User: What surface of GTP-binding protein 8, from Ceratobasidiaceae, does this minibinder cover?

Target: MRISRICRKISPQIFDTPGVCKFITSSPTPESLPRESKAEIIFIGRANVGKSSLLNSVMGRNSLVLTSSKPGRTQALNFFQVGPNAGELTLVDAPGYGLRGRPEWGRVFEHYLEKRKSLRRIFLLVNAKHGFSEFDRVMLQDIDGRFKQAAGLSFSYQLVLTKIDEVKPQDTLRVRSQVEYEARKISGGFGSGVFVTSTKNNGFGINDLRHAITEACG

Starting binder: MSEEIEDELFDAFEALGKEIRKTSDPETYYAQMRKIMREMWSISDDKEVIAMKRERLEAVKKARAQ

Predicted structure:
Amino acid sequence: MRISRICRKISPQIFDTPGVCKFITSSPTPESLPRESKAEIIFIGRANVGKSSLLNSVMGRNSLVLTSSKPGRTQALNFFQVGPNAGELTLVDAPGYGLRGRPEWGRVFEHYLEKRKSLRRIFLLVNAKHGFSEFDRVMLQDIDGRFKQAAGLSFSYQLVLTKIDEVKPQDTLRVRSQVEYEARKISGGFGSGVFVTSTKNNGFGINDLRHAITEACG
Amino acid sequence: MSEEIEDELFDAFEALGKEIRKTSDPETYYAQMRKIMREMWSISDDKEVIAMKRERLEAVKKARAQ
């Protein structure tokens, strides 16, 4: 069964409808994972990278994605329906990674990446101000290894710089170029360039990310 | 209290990772970093264990400096 044929009908304008996104469930274990949607997009990143704020901006909500500030405290994948129809498109919020994680976090996350056939894209979030951390490098290398094992047929992956508003405007292009340069040394497999986003000042890059989300479904 | 400890552990990990990356080929770097991450993840997240994580990261850093 081919994964890629499910979402050609989903338009990025689906996000323009207020209240079109809603919380489905929280899954702390592989056994609690919900029934697969036709297409799933997972967001991962270090704790405090701004993932909750970014996801809320993407979904047009203020507090649909609740913040968890501490790695290892609430270790669950959180699932959000996009659009009026259940089972079509789901956004998945992974717990922020850090050194205070728990083995159970790794199990549900690794299980999801290994077994979830509807996973279409992984977005790895990197804090623009801090740049590409050693932790981020290891995570990207792991994602690239999984991509290569699947011969690029299961999912795609992309980088997202968050909090670009905390970088001086004259440095924005350099920061993006440096992250992309370093990431390409780790991985030749990620697609288009690095997305640049901010949730401040009316949001920046949010519509581009919405397009990337719906494009991954088609 | 836990945010300050996470930041300390993260900073120590970052410094160690930078040193390993400078002195090792990429294959060795990723293997060592994954091993360190898994060790940190296998240890409980209570107060006594966090001091252990800090000491372990520092010990690895010192061993490589020689």

Reply: It covers a target loop containing Leu99 and Arg100, and a helix where hydrophobic Phe135 and Val138 lie beside charged Glu134 and Arg137. The structures and binding effects discussed here are predicted, not measured.

User: The first trial combines Glu6Arg and Phe13Tyr in the binder's first helix. What happens?

Reply: The pair ranks far worse than the starting design, our baseline. Glu6 hydrogen-bonds to the target backbone at Leu99 and Arg100; arginine loses those bonds and may repel Arg100. Tyr13 keeps only target Phe135 as a partner. Either substitution could be responsible.

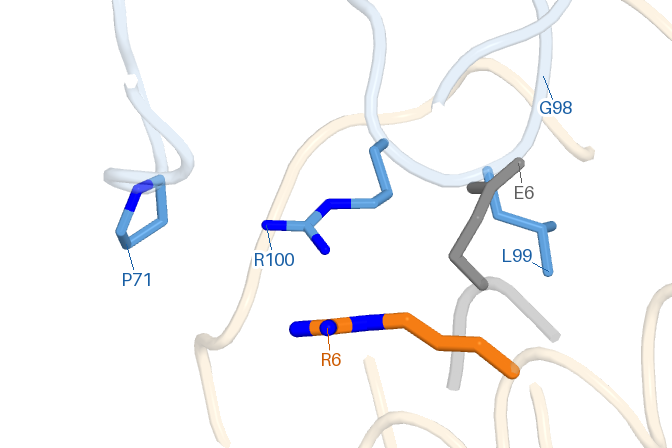
Glu6Arg, with the old side chain gray, the new one orange, and target residues including Leu99 and Arg100 blue. Here and below, any dashes link polar atoms that lie close in one sampled model; the text goes by what most predictions agree on, which may be fewer bonds.

User: And Phe13Tyr alone?

Reply: Predicted binding is reduced. Phe13 lies against target Leu99, Glu134 and Phe135, whereas tyrosine retains only Phe135 and the binder shifts. The added hydroxyl may be hard to accommodate in this version of the binder.

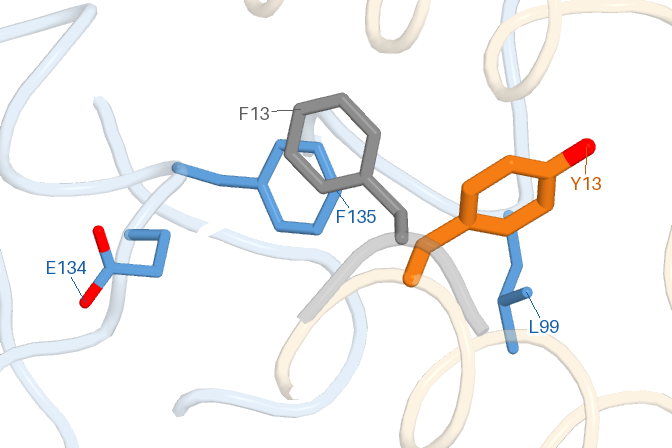
Phe13Tyr beside target Leu99, Glu134 and Phe135.

User: What about Arg21Tyr, farther along that helix?

Reply: The calculation strongly disfavors it. Tyrosine still rests against target Arg137 but cannot replace arginine's salt bridge to target Glu134. That attraction apparently outweighs the cost of placing two arginines close together.

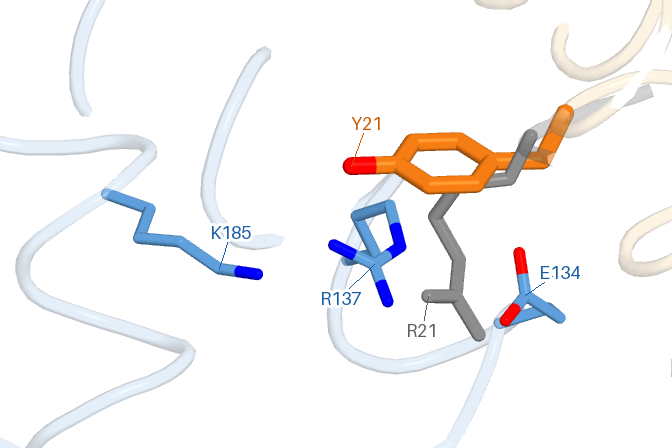
Arg21Tyr near target Glu134 and Arg137.

User: How does Arg21Val do?

Reply: It ranks far worse, and the binder cannot be placed reliably. A short, neutral valine cannot form the bridge to target Glu134, which is a plausible cause.

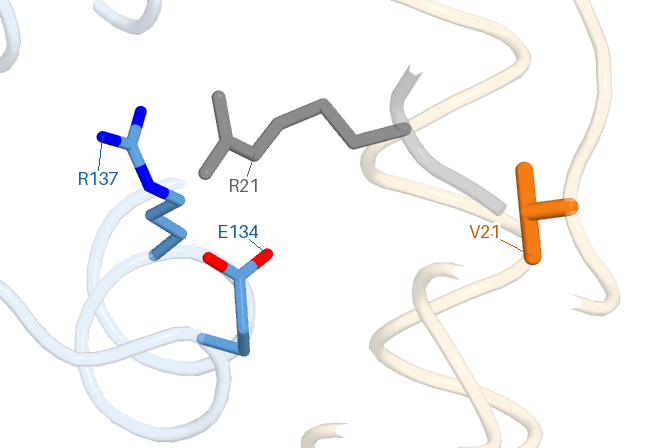
Arg21Val laid onto the baseline pose, with target Glu134 and Arg137.

User: What does Glu3Gln do, early in the first helix?

Reply: Predicted binding is essentially unchanged, so the baseline stays. Glu3 has no lasting target partner, while glutamine hydrogen-bonds to target Asn48. Losses elsewhere, including hydrogen bonds to target Leu99 and Arg100, may offset that gain.

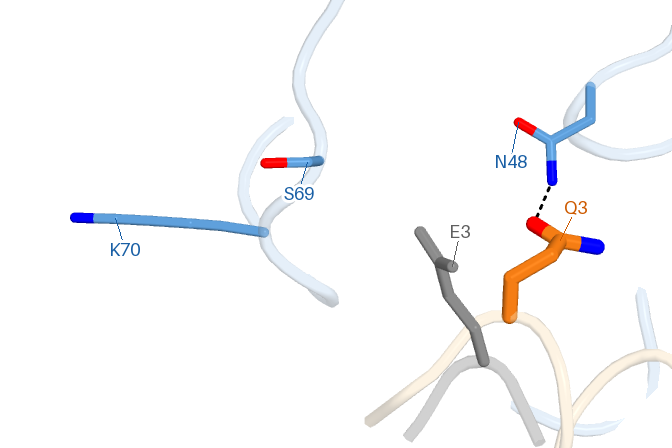
Glu3Gln near target Asn48, Ser69 and Lys70.

User: And Glu14Pro with Arg21Met?

Reply: Together they are predicted to be very harmful, leaving the binding arrangement uncertain. In the baseline, Glu14 hydrogen-bonds to the backbone of target Glu134 and Phe135. Proline lacks that ability and may distort the first helix, while methionine lacks the charge for Arg21's salt bridge.

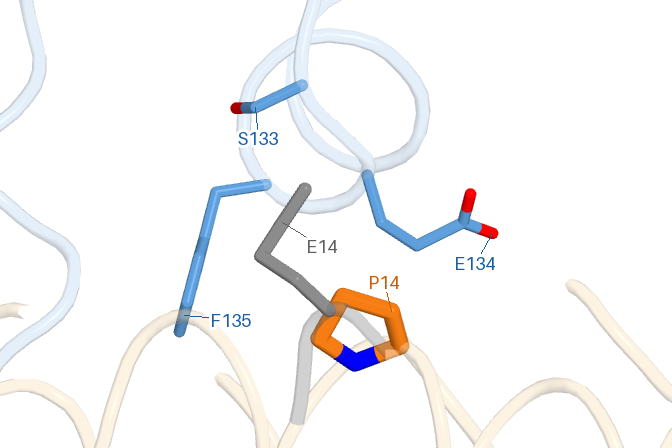
Glu14Pro beside target Ser133, Glu134 and Phe135.

User: What about Phe13Leu with Lys53Leu, which is in the third helix?

Reply: This ranks better and becomes the baseline. Leu13 keeps only the contact with target Phe135, and Leu53 gives up lysine's hydrogen bond to the backbone of target Leu99. The binder shifts, bringing its Phe10 against target His130 and its Tyr29 against target Arg137. The new seating may help, but this trial cannot credit either substitution alone.

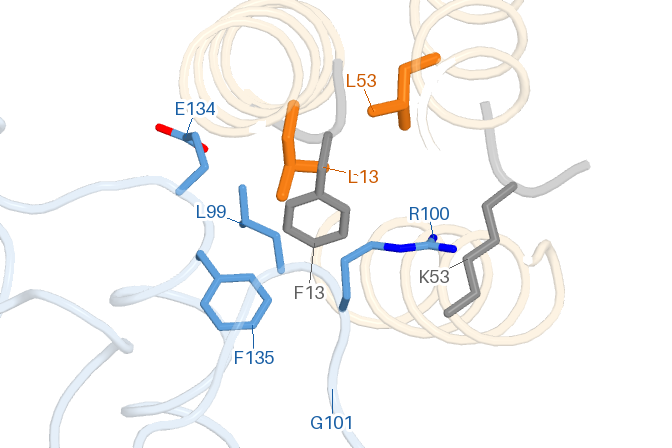
Phe13Leu and Lys53Leu with target Leu99, Arg100, Glu134 and Phe135.

User: How do Phe10Ile and Tyr30Phe fare together?

Reply: They are disfavored by the calculation. In the first helix, Ile10 trades the ring's contacts with target Arg46, His130 and Ser133 for Leu99. In the second, Phe30 keeps target Arg137, Val138 and Gln141 and adds Ile186. Losing the broad Phe10 ring looks the likelier cost, though it is not isolated.

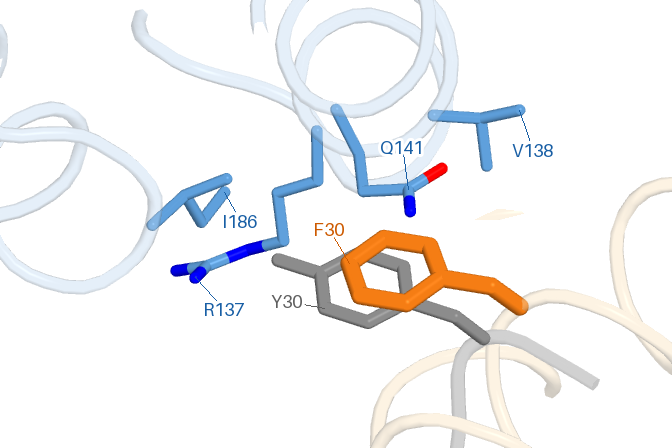
Tyr30Phe with target Arg137, Val138, Gln141 and Ile186.

User: And Leu9Met with Glu14Lys, both in the first helix?

Reply: Predicted binding is greatly reduced, with no dependable placement of the binder. In the baseline, Leu9 touches target Leu99, and Glu14 accepts a hydrogen bond from the backbone of target Glu134. Lysine might seem a good match for that acidic residue, but it cannot accept the bond. This may explain the result, although Met9 could contribute.

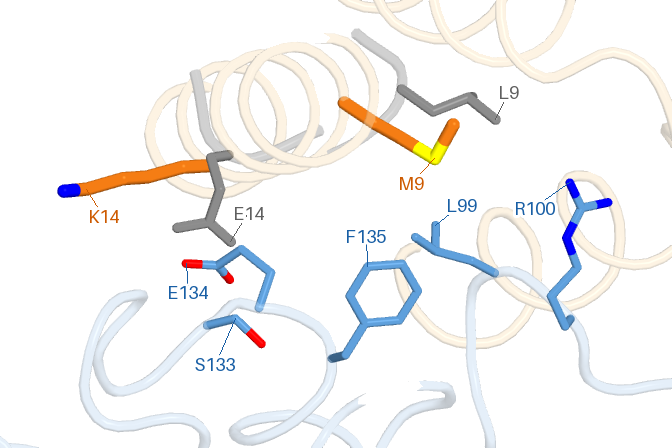
Leu9Met and Glu14Lys with target Leu99, Arg100, Ser133 and Glu134.

User: What happens with Trp41Phe in the second helix?

Reply: It is predicted to be harmless, but is not adopted. Tryptophan lies against target Gly101, and phenylalanine instead meets Arg102 and Pro103, apparently an even exchange.

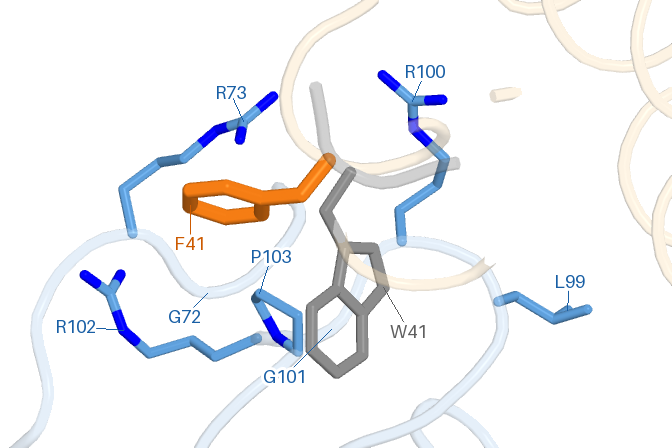
Trp41Phe near target Gly101, Arg102 and Pro103.

User: And Leu13Tyr?

Reply: Predicted binding is improved, and Tyr13 joins Leu53 in the baseline. The larger side chain keeps target Phe135 and also reaches Leu99, while binder Trp41 gains a hydrogen bond to the backbone of target Gly98. Tyrosine misses Leu99 in the earlier designs with Lys53, so its fit seems to depend on the rest of the binder.

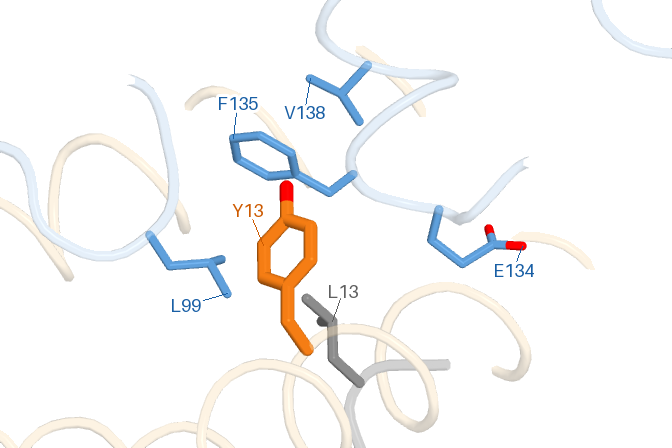
Leu13Tyr among target Leu99, Glu134, Phe135 and Val138.

User: What does Glu6Arg with Trp41Phe do to this baseline?

Reply: That combination ranks worse. Glu6 now forms a salt bridge with target Arg46, which arginine loses. Trp41 spreads over the target from Arg100 to Pro103 and bonds to Gly98, whereas phenylalanine only grazes Leu99 and Arg100. Both losses could matter.

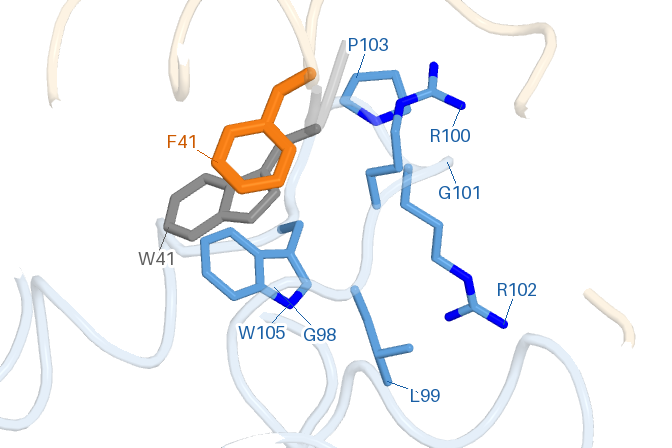
Trp41Phe beside the target stretch from Gly98 to Pro103.

User: How about Tyr30Phe by itself?

Reply: It ranks about the same, and Tyr30 stays. Either ring contacts target Arg137, Val138 and Gln141, with phenylalanine adding Ile186. The hydroxyl appears dispensable, which adds to the suspicion of Phe10Ile in the earlier pairing.

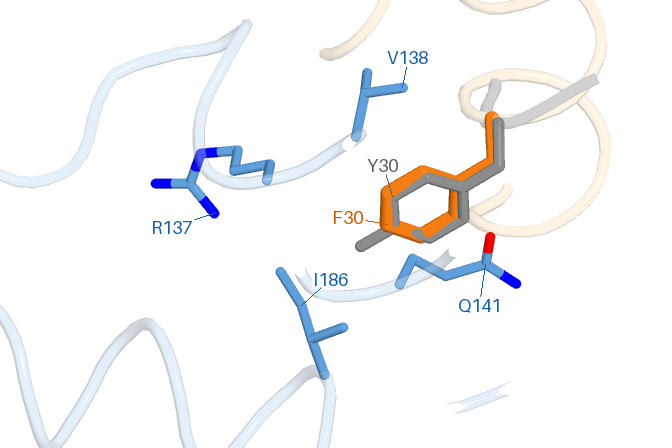
Tyr30Phe beside target Arg137, Val138, Gln141 and Ile186.

User: And Ala31Arg with Trp41Phe, both in the second helix?

Reply: The pair is predicted to be harmful. Neither residue at position 31 steadily touches the target. Phe41 retains target Gly101, Arg102 and Pro103, but has no ring NH to donate to Gly98. Tryptophan may matter more when it makes that bond, although an indirect effect of Arg31 remains possible.

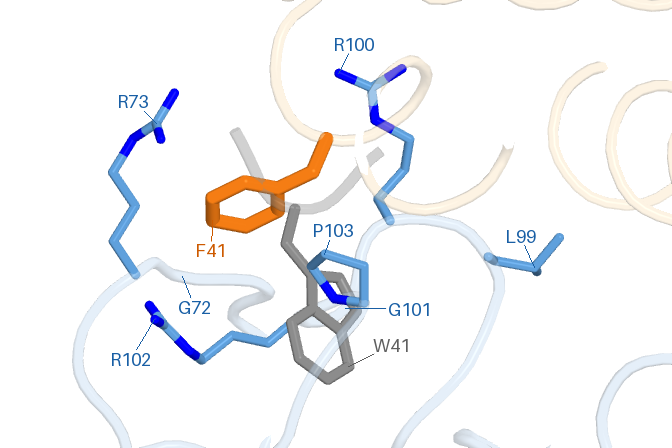
Trp41Phe with target Arg100, Gly101, Arg102 and Pro103.

User: What about Tyr13Phe with Asp45Asn?

Reply: Predicted binding is about the same, so the baseline holds. Phe13 keeps target Leu99 and Phe135 and adds Glu134, suggesting that the ring matters more than the hydroxyl. In the binder loop after the second helix, Asp45 has no stable target contact, and asparagine merely brushes target Arg100.

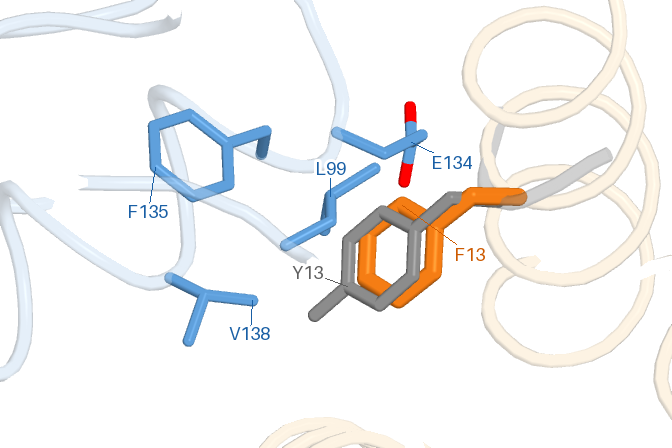
Tyr13Phe among target Leu99, Glu134, Phe135 and Val138.

User: Which design ranks best overall?

Reply: The one carrying Phe13Tyr and Lys53Leu: MSEEIEDELFDAYEALGKEIRKTSDPETYYAQMRKIMREMWSISDDKEVIAMLRERLEAVKKARAQ

It ranks far better than the start, with a confidently predicted interface. Because Phe13Tyr alone ranks worse than the start, Lys53Leu is predicted to be helpful alongside Tyr13. Leu53 has no steady target partner, so direct contacts do not explain why.

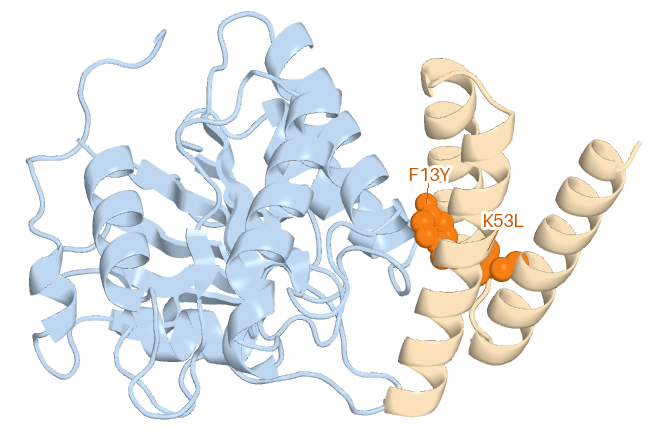
The final complex, with the target pale blue, the binder pale orange, and the Phe13Tyr and Lys53Leu side chains as orange spheres.

User: So what does this target want from a binder?

Reply: Around target Glu134, the predictions favor binder Arg21 for a salt bridge and, on evidence from paired substitutions, Glu14 for a backbone hydrogen bond. They favor an aromatic ring at position 13 spanning target Leu99 and Phe135, together with Leu53. Either tyrosine or phenylalanine serves at position 30, against target Val138.

Less certainly, they favor acidic Glu6 near target Arg46, aromatic Phe10 against target His130, and Trp41 bonded to the backbone of target Gly98. They argue against neutral replacements for Arg21, against Tyr13 alongside Lys53, and against the combinations tried with Arg6, Ile10, Pro14 or Lys14.